Student: The target is a Sigma-70 family RNA polymerase sigma factor from Clostridium, and the binder is an antibody Fv, numbered sequentially along each chain.

Target: MDKEIYSLIKKRSEKGMELLINEYAPLIKAIVKKHLYNFPQYHEECINDVYLKIWNNITSFDKEKNILKNWIAAIAKYRAIDYKRKYLKTLEHINVKLEM

Starting design: VH: QVQLLESGGKLVKPGGSLRLSCAASGFTFSKYKMIWIRQAPGKGLEWISYIKHKGNKKIYADSLMGRFTISRDNAKNSLYLQMNSLRTEDTAVYYCARGSPVLEEDDDYLDRFEHWGQGTLVTVSS VL: DIVMTQSPLSLPVTPGEPASISCRSSQSIVDEFGMSILEWYLQKPGQSPQLLIYLVFFQASGVPDRFSGSGSGTDFTLKISRVEAEDAGVYYCMQSSEDPYTFGGGTKVEIK

Modelled complex:
């Protein structure tokens, strides 16, 4: 399954993304919800960004040294953390102003 | 608005000592790893050291051979670099940079240097 | 220490043309999840460095889409699809997967 998903996405076939979503949407969603639980309004945007990152960067996945599942999970984790940093930074900035 | 301001760079003779400061504002300083990076005139960037948010872990580039000490004062929002036994090859612009935040539940954030100071010039010459 | 080697050292480019900068690490820089902790910085003349790319292909905030990164393991590339005059400066790759962090030697991009 993972080899087929990788091969199809590398060939720019949208069927590859369809298979990836069917297989990995629950994992991606769980990771995004875990790291971004205080900001449910941004879950869908973050999930869509994860799919775009995979689609645009599949050639940077090293199938000889890594497992596709782990690579997908890492992208989801780091993208969710990026959203978390962005919106916690906003809250942090507001708190600094109020304390002054 | 995140701001980092280095100070203390000056002309020093070889063998001398110097302490650099970096004043931080616009963010919760005590939640961030902090970094020193230097650049010799006409040369590339060289990472020197980082210090974790509580000051309990410090890592140095091997090239420093124990001559520099990084420290921080979270009450004063200040980062320091104590430089001893200075050599002519230590001549450089010294930058401070803000590293990753440390959130209490999640400290596996990776460093990236989105905010740098303007630098302070240290010249080591007879 | 992980040595980061960049090529070319100097890259003259005509505005509107693509540019490609190579960065090679002396050992694999892959985390436990298969991501390389590899960043690209631009230092414009007289300025402090600015972050362009992190985690090989993640764009930093405010960075134009013409900048893209790729690669894995030991071989990484920064591409500029259409160079603009404001892109002039020295580009550095950096790894932060292992202590000590190490920069590449730099690639000077010059606008002809």
């Amino acid at each position: 399954m993972d080899k087929e998903i990788y091969s199809l996405i590398k060939k720019r076939s949208e069927k590859g993304m369809e298979l990836l979503i069917n297989e990995y949407a629950p994992l991606i969603k769980a990771i995004v919800k875990k790291h971004l639980y205080n900001f449910p309004q941004y879950h869908e945007e973050c999930i869509n960004d994860v799919y775009l990152k995979i689609w645009n960067n599949i050639t940077s996945f090293d199938k000889e040294k890594n497992i596709l599942k782990n690579w997908i999970a890492a992208i989801a984790k780091y993208r969710a953390i990026d959203y978390k940093r962005k919106y916690l930074k906003t809250l942090e900035h507001i708190n600094v102003k109020l304390e002054m | 608005q995140v701001q980092l301001l280095e100070s203390g760079g000056k002309l020093v003779k070889p063998g001398g000592s110097l302490r650099l400061s970096c004043a931080a504002s616009g963010f919760t300083f005590s939640k961030y790893k902090m970094i020193w990076i230097r650049q010799a005139p006409g040369k590339g960037l060289e990472w020197i050291s980082y210090i974790k948010h509580k000051g309990n872990k410090k890592i140095y580039a091997d090239s420093l051979m124990g001559r520099f000490t990084i420290s921080r004062d979270n009450a004063k929002n200040s980062l320091y670099l104590q430089m001893n036994s200075l050599r002519t090859e230590d001549t450089a612009v010294y930058y401070c940079a803000r590293g990753s935040p440390v959130l209490e539940e999640d400290d596996d954030y990776l460093d990236r240097f989105e905010h740098w100071g303007q630098g302070t010039l240290v010249t080591v010459s007879s | 220490d992980i040595v980061m080697t960049q090529s070319p050292l100097s890259l003259p480019v005509t505005p509107g043309e693509p540019a490609s900068i190579s960065c090679r690490s002396s050992q694999s820089i892959v985390d436990e999840f298969g991501m390389s902790i590899l960043e690209w910085y631009l230092q414009k003349p007289g300025q402090s460095p600015q972050l362009l790319i992190y985690l090989v292909f993640f764009q930093a905030s405010g960075v134009p889409d013409r900048f893209s990164g790729s690669g894995s393991g030991t071989d990484f590339t920064l591409k500029i699809s259409r160079v603009e005059a404001e892109d002039a400066g020295v580009y550095y790759c950096m790894q932060s997967s292992e202590d000590p962090y190490t920069f590449g030697g730099g690639t000077k991009v010059e606008i002809k």

How does it sit?

Tutor: All structures and outcomes here are computed predictions, untested by experiment. The Fv lies along a helical face of the target. CDR-H3 covers target Y78, I81, K84 and R85, while VH R112 and VL Y54 bond to D82. VL F57 rests against N57, S60, W71 and I75, and CDR-H1 reaches E92. This design is our first baseline.

Student: What does VL F57E do?

Tutor: It is predicted to be strongly deleterious. The model can no longer place the binder reliably. Probably a charged carboxylate is a poor substitute for this CDR-L2 ring beside the target's hydrophobic W71 and I75.

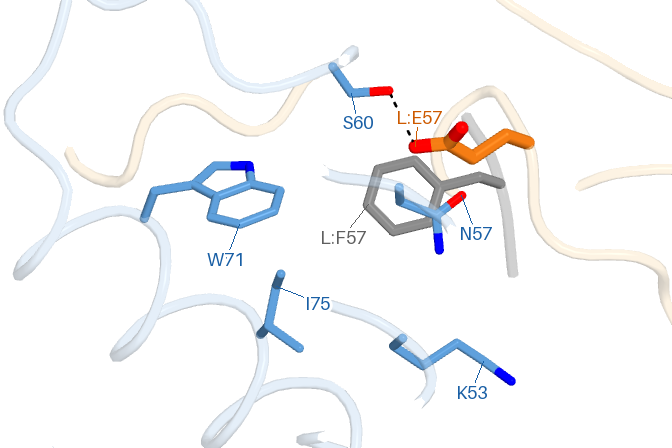
VL F57E near target K53, N57, S60, W71 and I75, with the old side chain gray, the new one orange and the target blue. In every panel, a dashed line is a polar contact in that particular model; the text goes by what most predictions agree on, which may be fewer bonds.

Student: And VH D108P, in CDR-H3?

Tutor: Predicted binding is stronger, making this the baseline. The aspartate had no lasting contact, whereas proline nestles against target K77, Y78 and I81, and its backbone hydrogen-bonds to R85. VH D107 also gains a salt bridge to K84. Proline may both supply nonpolar surface and steady the loop.

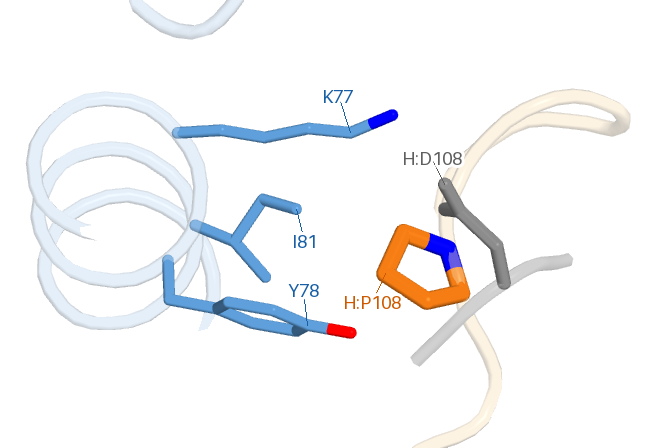
VH D108P with target K77, Y78 and I81.

Student: What about VH L110Y with VL D31N/F33N?

Tutor: The set is predicted to be beneficial and becomes the baseline. VH Y110 keeps leucine's contact with target Y78, extends over I81 and R85, and hydrogen-bonds to D82, a job suited to a ring bearing a hydroxyl. In CDR-L1, N31 preserves a hydrogen bond to Y78, and N33 adds bonds to K77 and Y78. The credit cannot be divided among them.

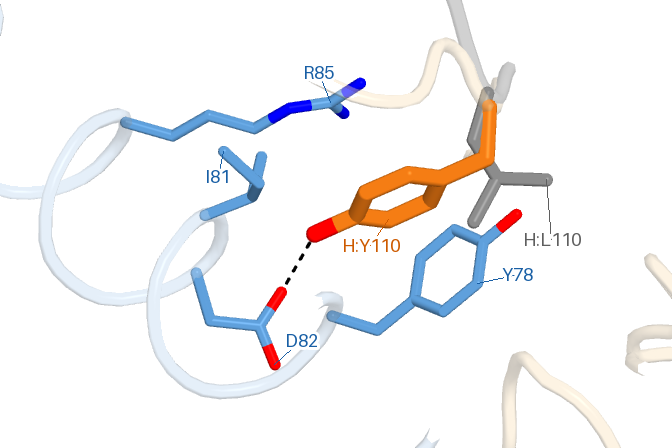
VH L110Y with target Y78, I81, D82 and R85.

Student: How does VH S100D with VL N33F/L55W fare?

Tutor: Predicted binding is much weaker. VH D100 turns a hydrogen bond to target R85 into a salt bridge, and VL W55 reaches D82 as well as Y78. But VL F33 cannot make asparagine's hydrogen bonds, and VH D107 leaves H35 and I81. Those losses may outweigh the gains.

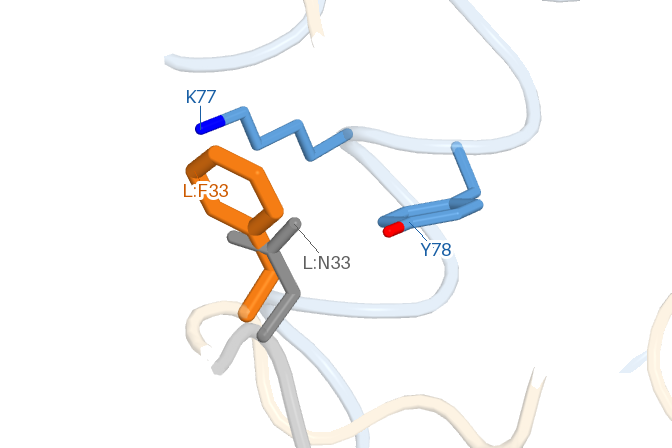
VL N33F with target K77 and Y78.

Student: And VH P101D/D107Y with VL F58W?

Tutor: Together they are predicted to be strongly deleterious. VH D101 pairs with target R85, and VL W58 adds contact with I75. However, VH Y107 trades the K84 salt bridge for a hydrogen bond, and VH E104 loses its own bridge to K84. Leaving that lysine without acidic partners is one plausible cause.

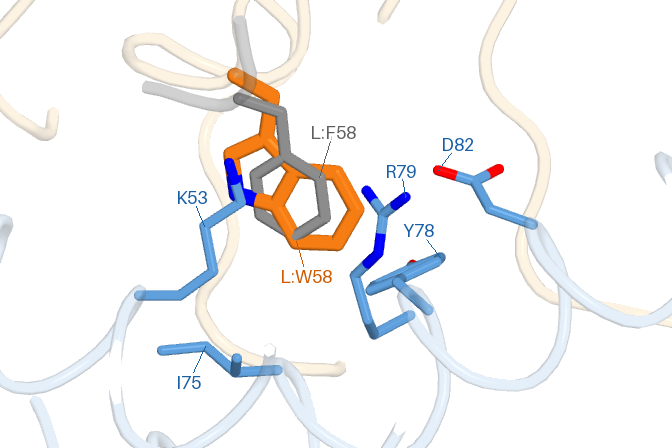
VL F58W with target K53, I75, Y78, R79 and D82.

Student: What happens with VH T28A/Y32W and VL Y54K?

Tutor: Predicted binding falls sharply. VH A28 cannot hydrogen-bond to target E92, and VH W32 only grazes the surface that tyrosine touched at L88. VL K54, a framework residue, replaces tyrosine's hydrogen bond to D82 with a salt bridge, but puts positive charge near R79, which may repel it.

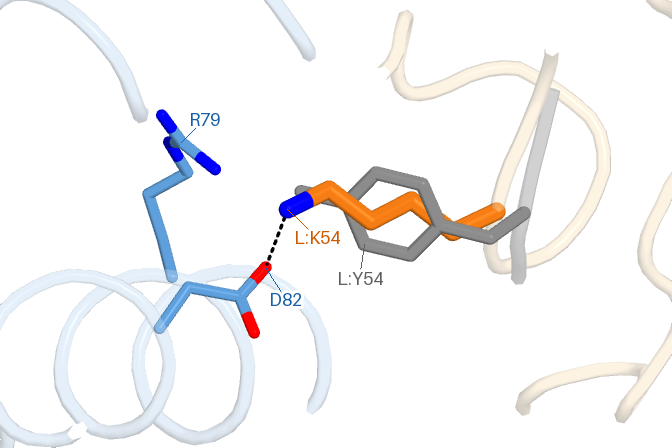
VL Y54K with target R79 and D82.

Student: What of VL N33H/F57I?

Tutor: This mutant is predicted to bind far more weakly. VL H33 still touches target Y78 but makes neither of asparagine's hydrogen bonds. VL I57 retains only N57, giving up S60, W71 and I75. Either change could be responsible.

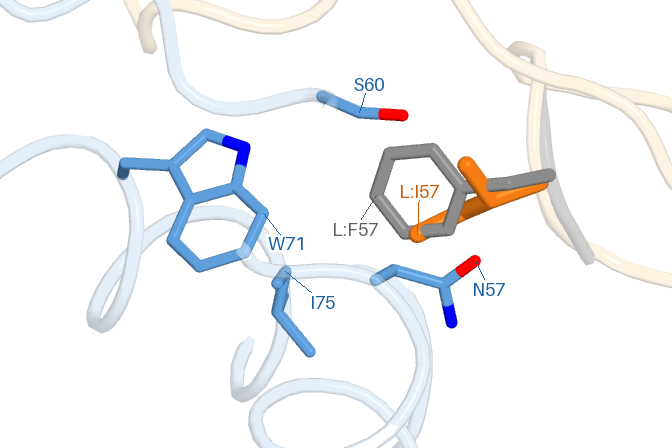
VL F57I near target N57, S60, W71 and I75.

Student: And VL N31F/F57S?

Tutor: The predicted effect is again strongly deleterious. VL F31 loses the hydrogen bond to target Y78 and merely brushes it. VL S57 hydrogen-bonds to N57, but seems too small to cover the patch the ring occupied.

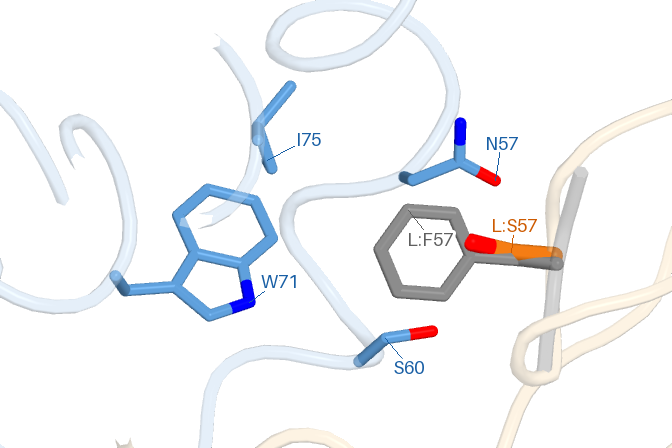
VL F57S near target N57, S60, W71 and I75.

Student: Back in CDR-H3, what about VH P101R/Y109F?

Tutor: Predicted binding is weaker. VH R101 forms a salt bridge to target E92 but gives up proline's close fit against R85. VH F109 only skims R85, where tyrosine had no steady contact. Losing proline's rigidity might matter, though the contacts don't settle it.

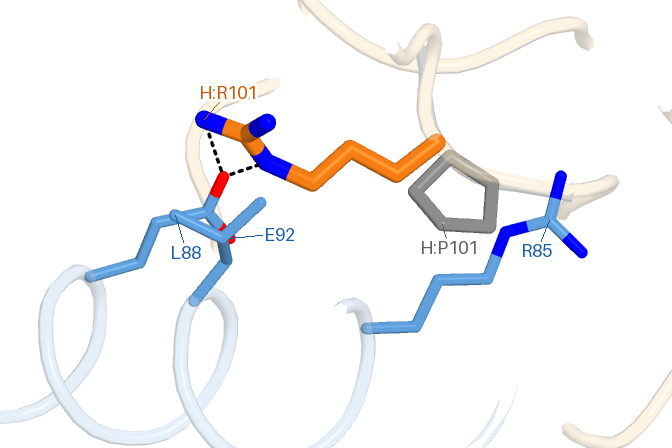
VH P101R with target R85, L88 and E92.

Student: And VH T28I alone?

Tutor: It is predicted to be neutral, so the baseline stays. Isoleucine touches target E92 without threonine's hydrogen bond, and VH Y32 picks up a bond to E92 instead. This CDR-H1 edge appears tolerant.

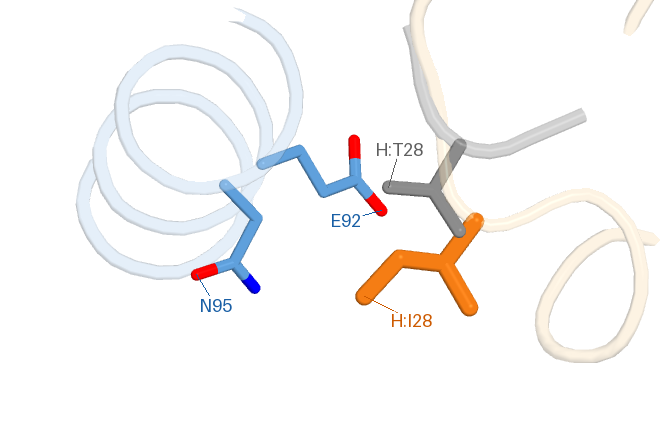
VH T28I with target E92 and N95.

Student: What does VL F57L do?

Tutor: Predicted binding is much weaker. Like isoleucine, leucine holds only target N57, and the backbone of VL G71 loses its hydrogen bond to S60. With just this mutation in play, we can infer that hydrophobicity alone is insufficient: the patch seems to need a flat ring.

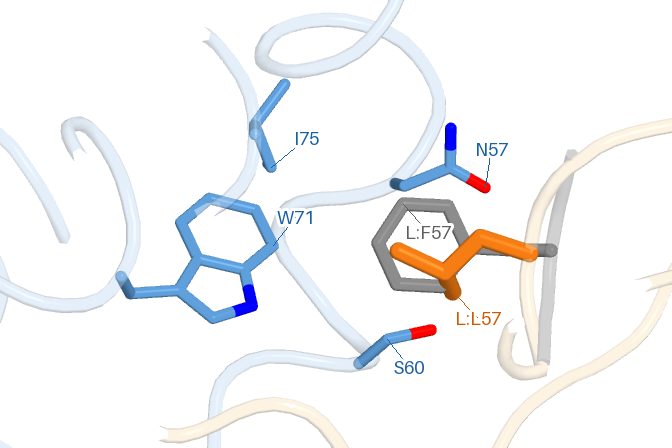
VL F57L near target N57, S60, W71 and I75.

Student: How about VH S100R?

Tutor: The mutation is predicted to be deleterious. Serine hydrogen-bonded to target R85, while arginine hardly meets it, and VH E104 lets go of Y37. A long, positive side chain probably sits poorly beside another arginine.

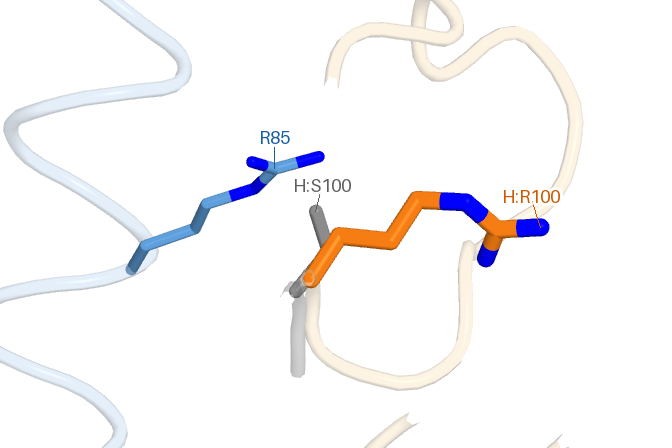
VH S100R with target R85.

Student: And VH D106S/D107Q with VL N33A?

Tutor: A large drop in binding is predicted. VH D106 had only fleeting contact with target K34 and H35, but D107 bonded to H35 and K84; neither replacement engages steadily. VL A33 also forfeits the hydrogen bonds to K77 and Y78. Removing so many polar links together probably explains it.

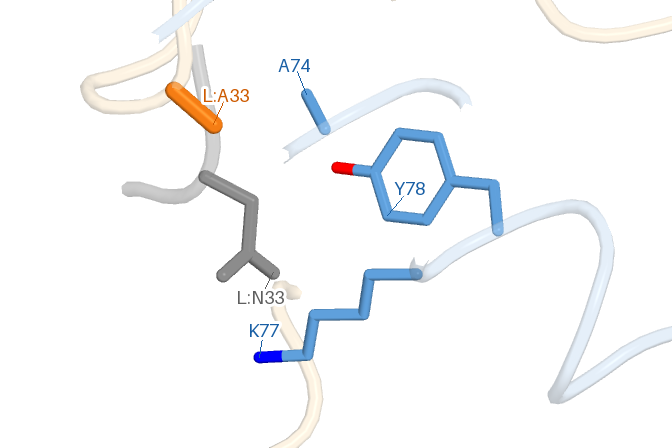
VL N33A with target A74, K77 and Y78.

Student: What about VH Y110R?

Tutor: Predicted binding weakens. Tyrosine spanned target Y78, I81, D82 and R85, whereas arginine settles on nothing. Although it could in principle pair with D82, nearby R85 may repel it. This supports a real role for the tyrosine.

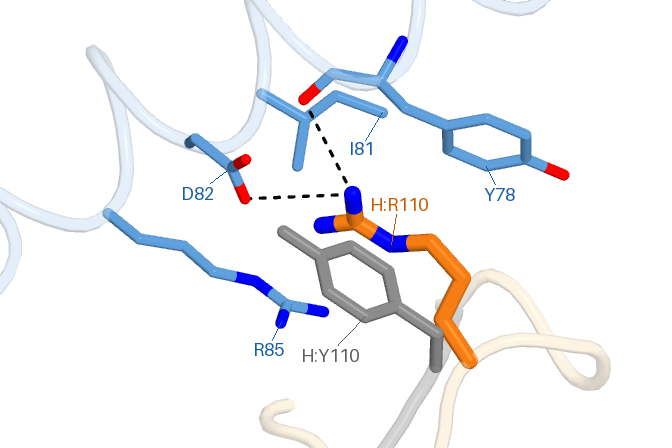
VH Y110R with target Y78, I81, D82 and R85.

Student: And VL F57W?

Tutor: It is predicted to be deleterious, though less so than the other substitutions here. Tryptophan keeps target N57, S60 and I75 and reaches K53, but loses W71, and the VL G71 bond to S60 disappears. Aromatic character seems to help, with phenylalanine the better size.

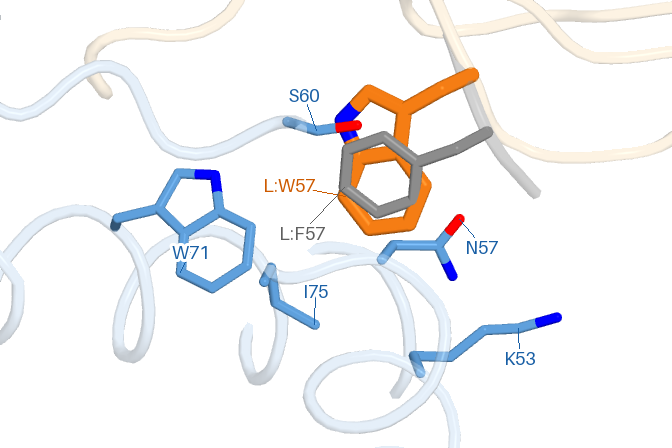
VL F57W with target K53, N57, S60, W71 and I75.

Student: What happens with VH P108W?

Tutor: Weaker binding is predicted. Tryptophan keeps target K77 and Y78 but swaps I81 for A74, while VH E104 and D107 lose their hydrogen bonds to Y37 and H35. Compact proline may hold the loop in a shape that suits its neighbours.

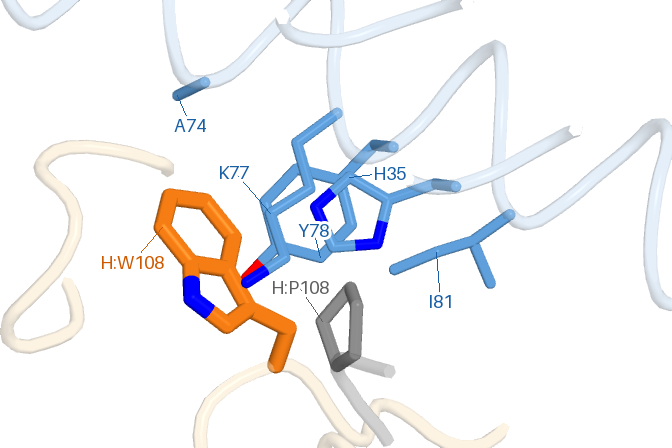
VH P108W with target H35, A74, K77, Y78 and I81.

Student: And VH Y109D with VL G34F?

Tutor: The pair is predicted to be beneficial and joins the baseline. VH D109 forms a salt bridge to target R85, where tyrosine had no lasting contact. VL G34 only brushed N66, whereas phenylalanine lies against N70. Both put little-used positions to work, and either could account for the gain.

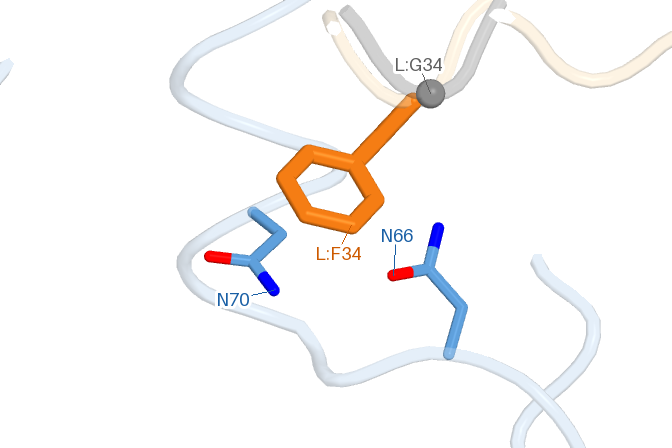
VL G34F with target N66 and N70.

Student: Which design comes out best overall?

Tutor: That last mutant, carrying VH D108P/Y109D/L110Y and VL D31N/F33N/G34F. Its predicted binding is much stronger than the starting design's, and its interface is modelled with confidence.

Final design: VH: QVQLLESGGKLVKPGGSLRLSCAASGFTFSKYKMIWIRQAPGKGLEWISYIKHKGNKKIYADSLMGRFTISRDNAKNSLYLQMNSLRTEDTAVYYCARGSPVLEEDDPDYDRFEHWGQGTLVTVSS VL: DIVMTQSPLSLPVTPGEPASISCRSSQSIVNENFMSILEWYLQKPGQSPQLLIYLVFFQASGVPDRFSGSGSGTDFTLKISRVEAEDAGVYYCMQSSEDPYTFGGGTKVEIK

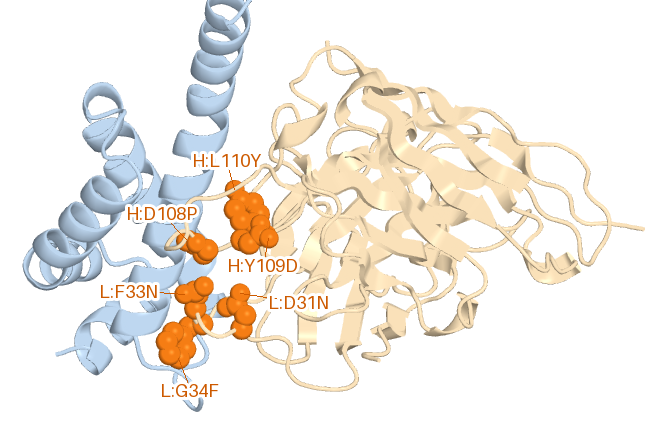
The final complex, with the target pale blue, the binder pale orange and side chains that differ from the start as orange spheres.

Student: So what does this target want from a binder?

Tutor: The predictions favor phenylalanine at VL 57, against target N57, S60, W71 and I75. Around target Y78 and I81, they favor proline at VH 108 and tyrosine at VH 110, which joins VL Y54 and VH R112 in bonding to D82.

With less certainty, since these positions changed only in groups, they favor asparagines at VL 31 and 33 to hydrogen-bond with Y78, a ring at VL 34, and acids at VH 107 and 109 facing K84 and R85.

They disfavor replacing VL F57, even with leucine or tryptophan, enlarging VH 108 to tryptophan, and placing arginine near target R85. A new salt bridge is no guarantee either: several mutants gain one yet are predicted to bind more weakly, while losing contacts the baseline already has.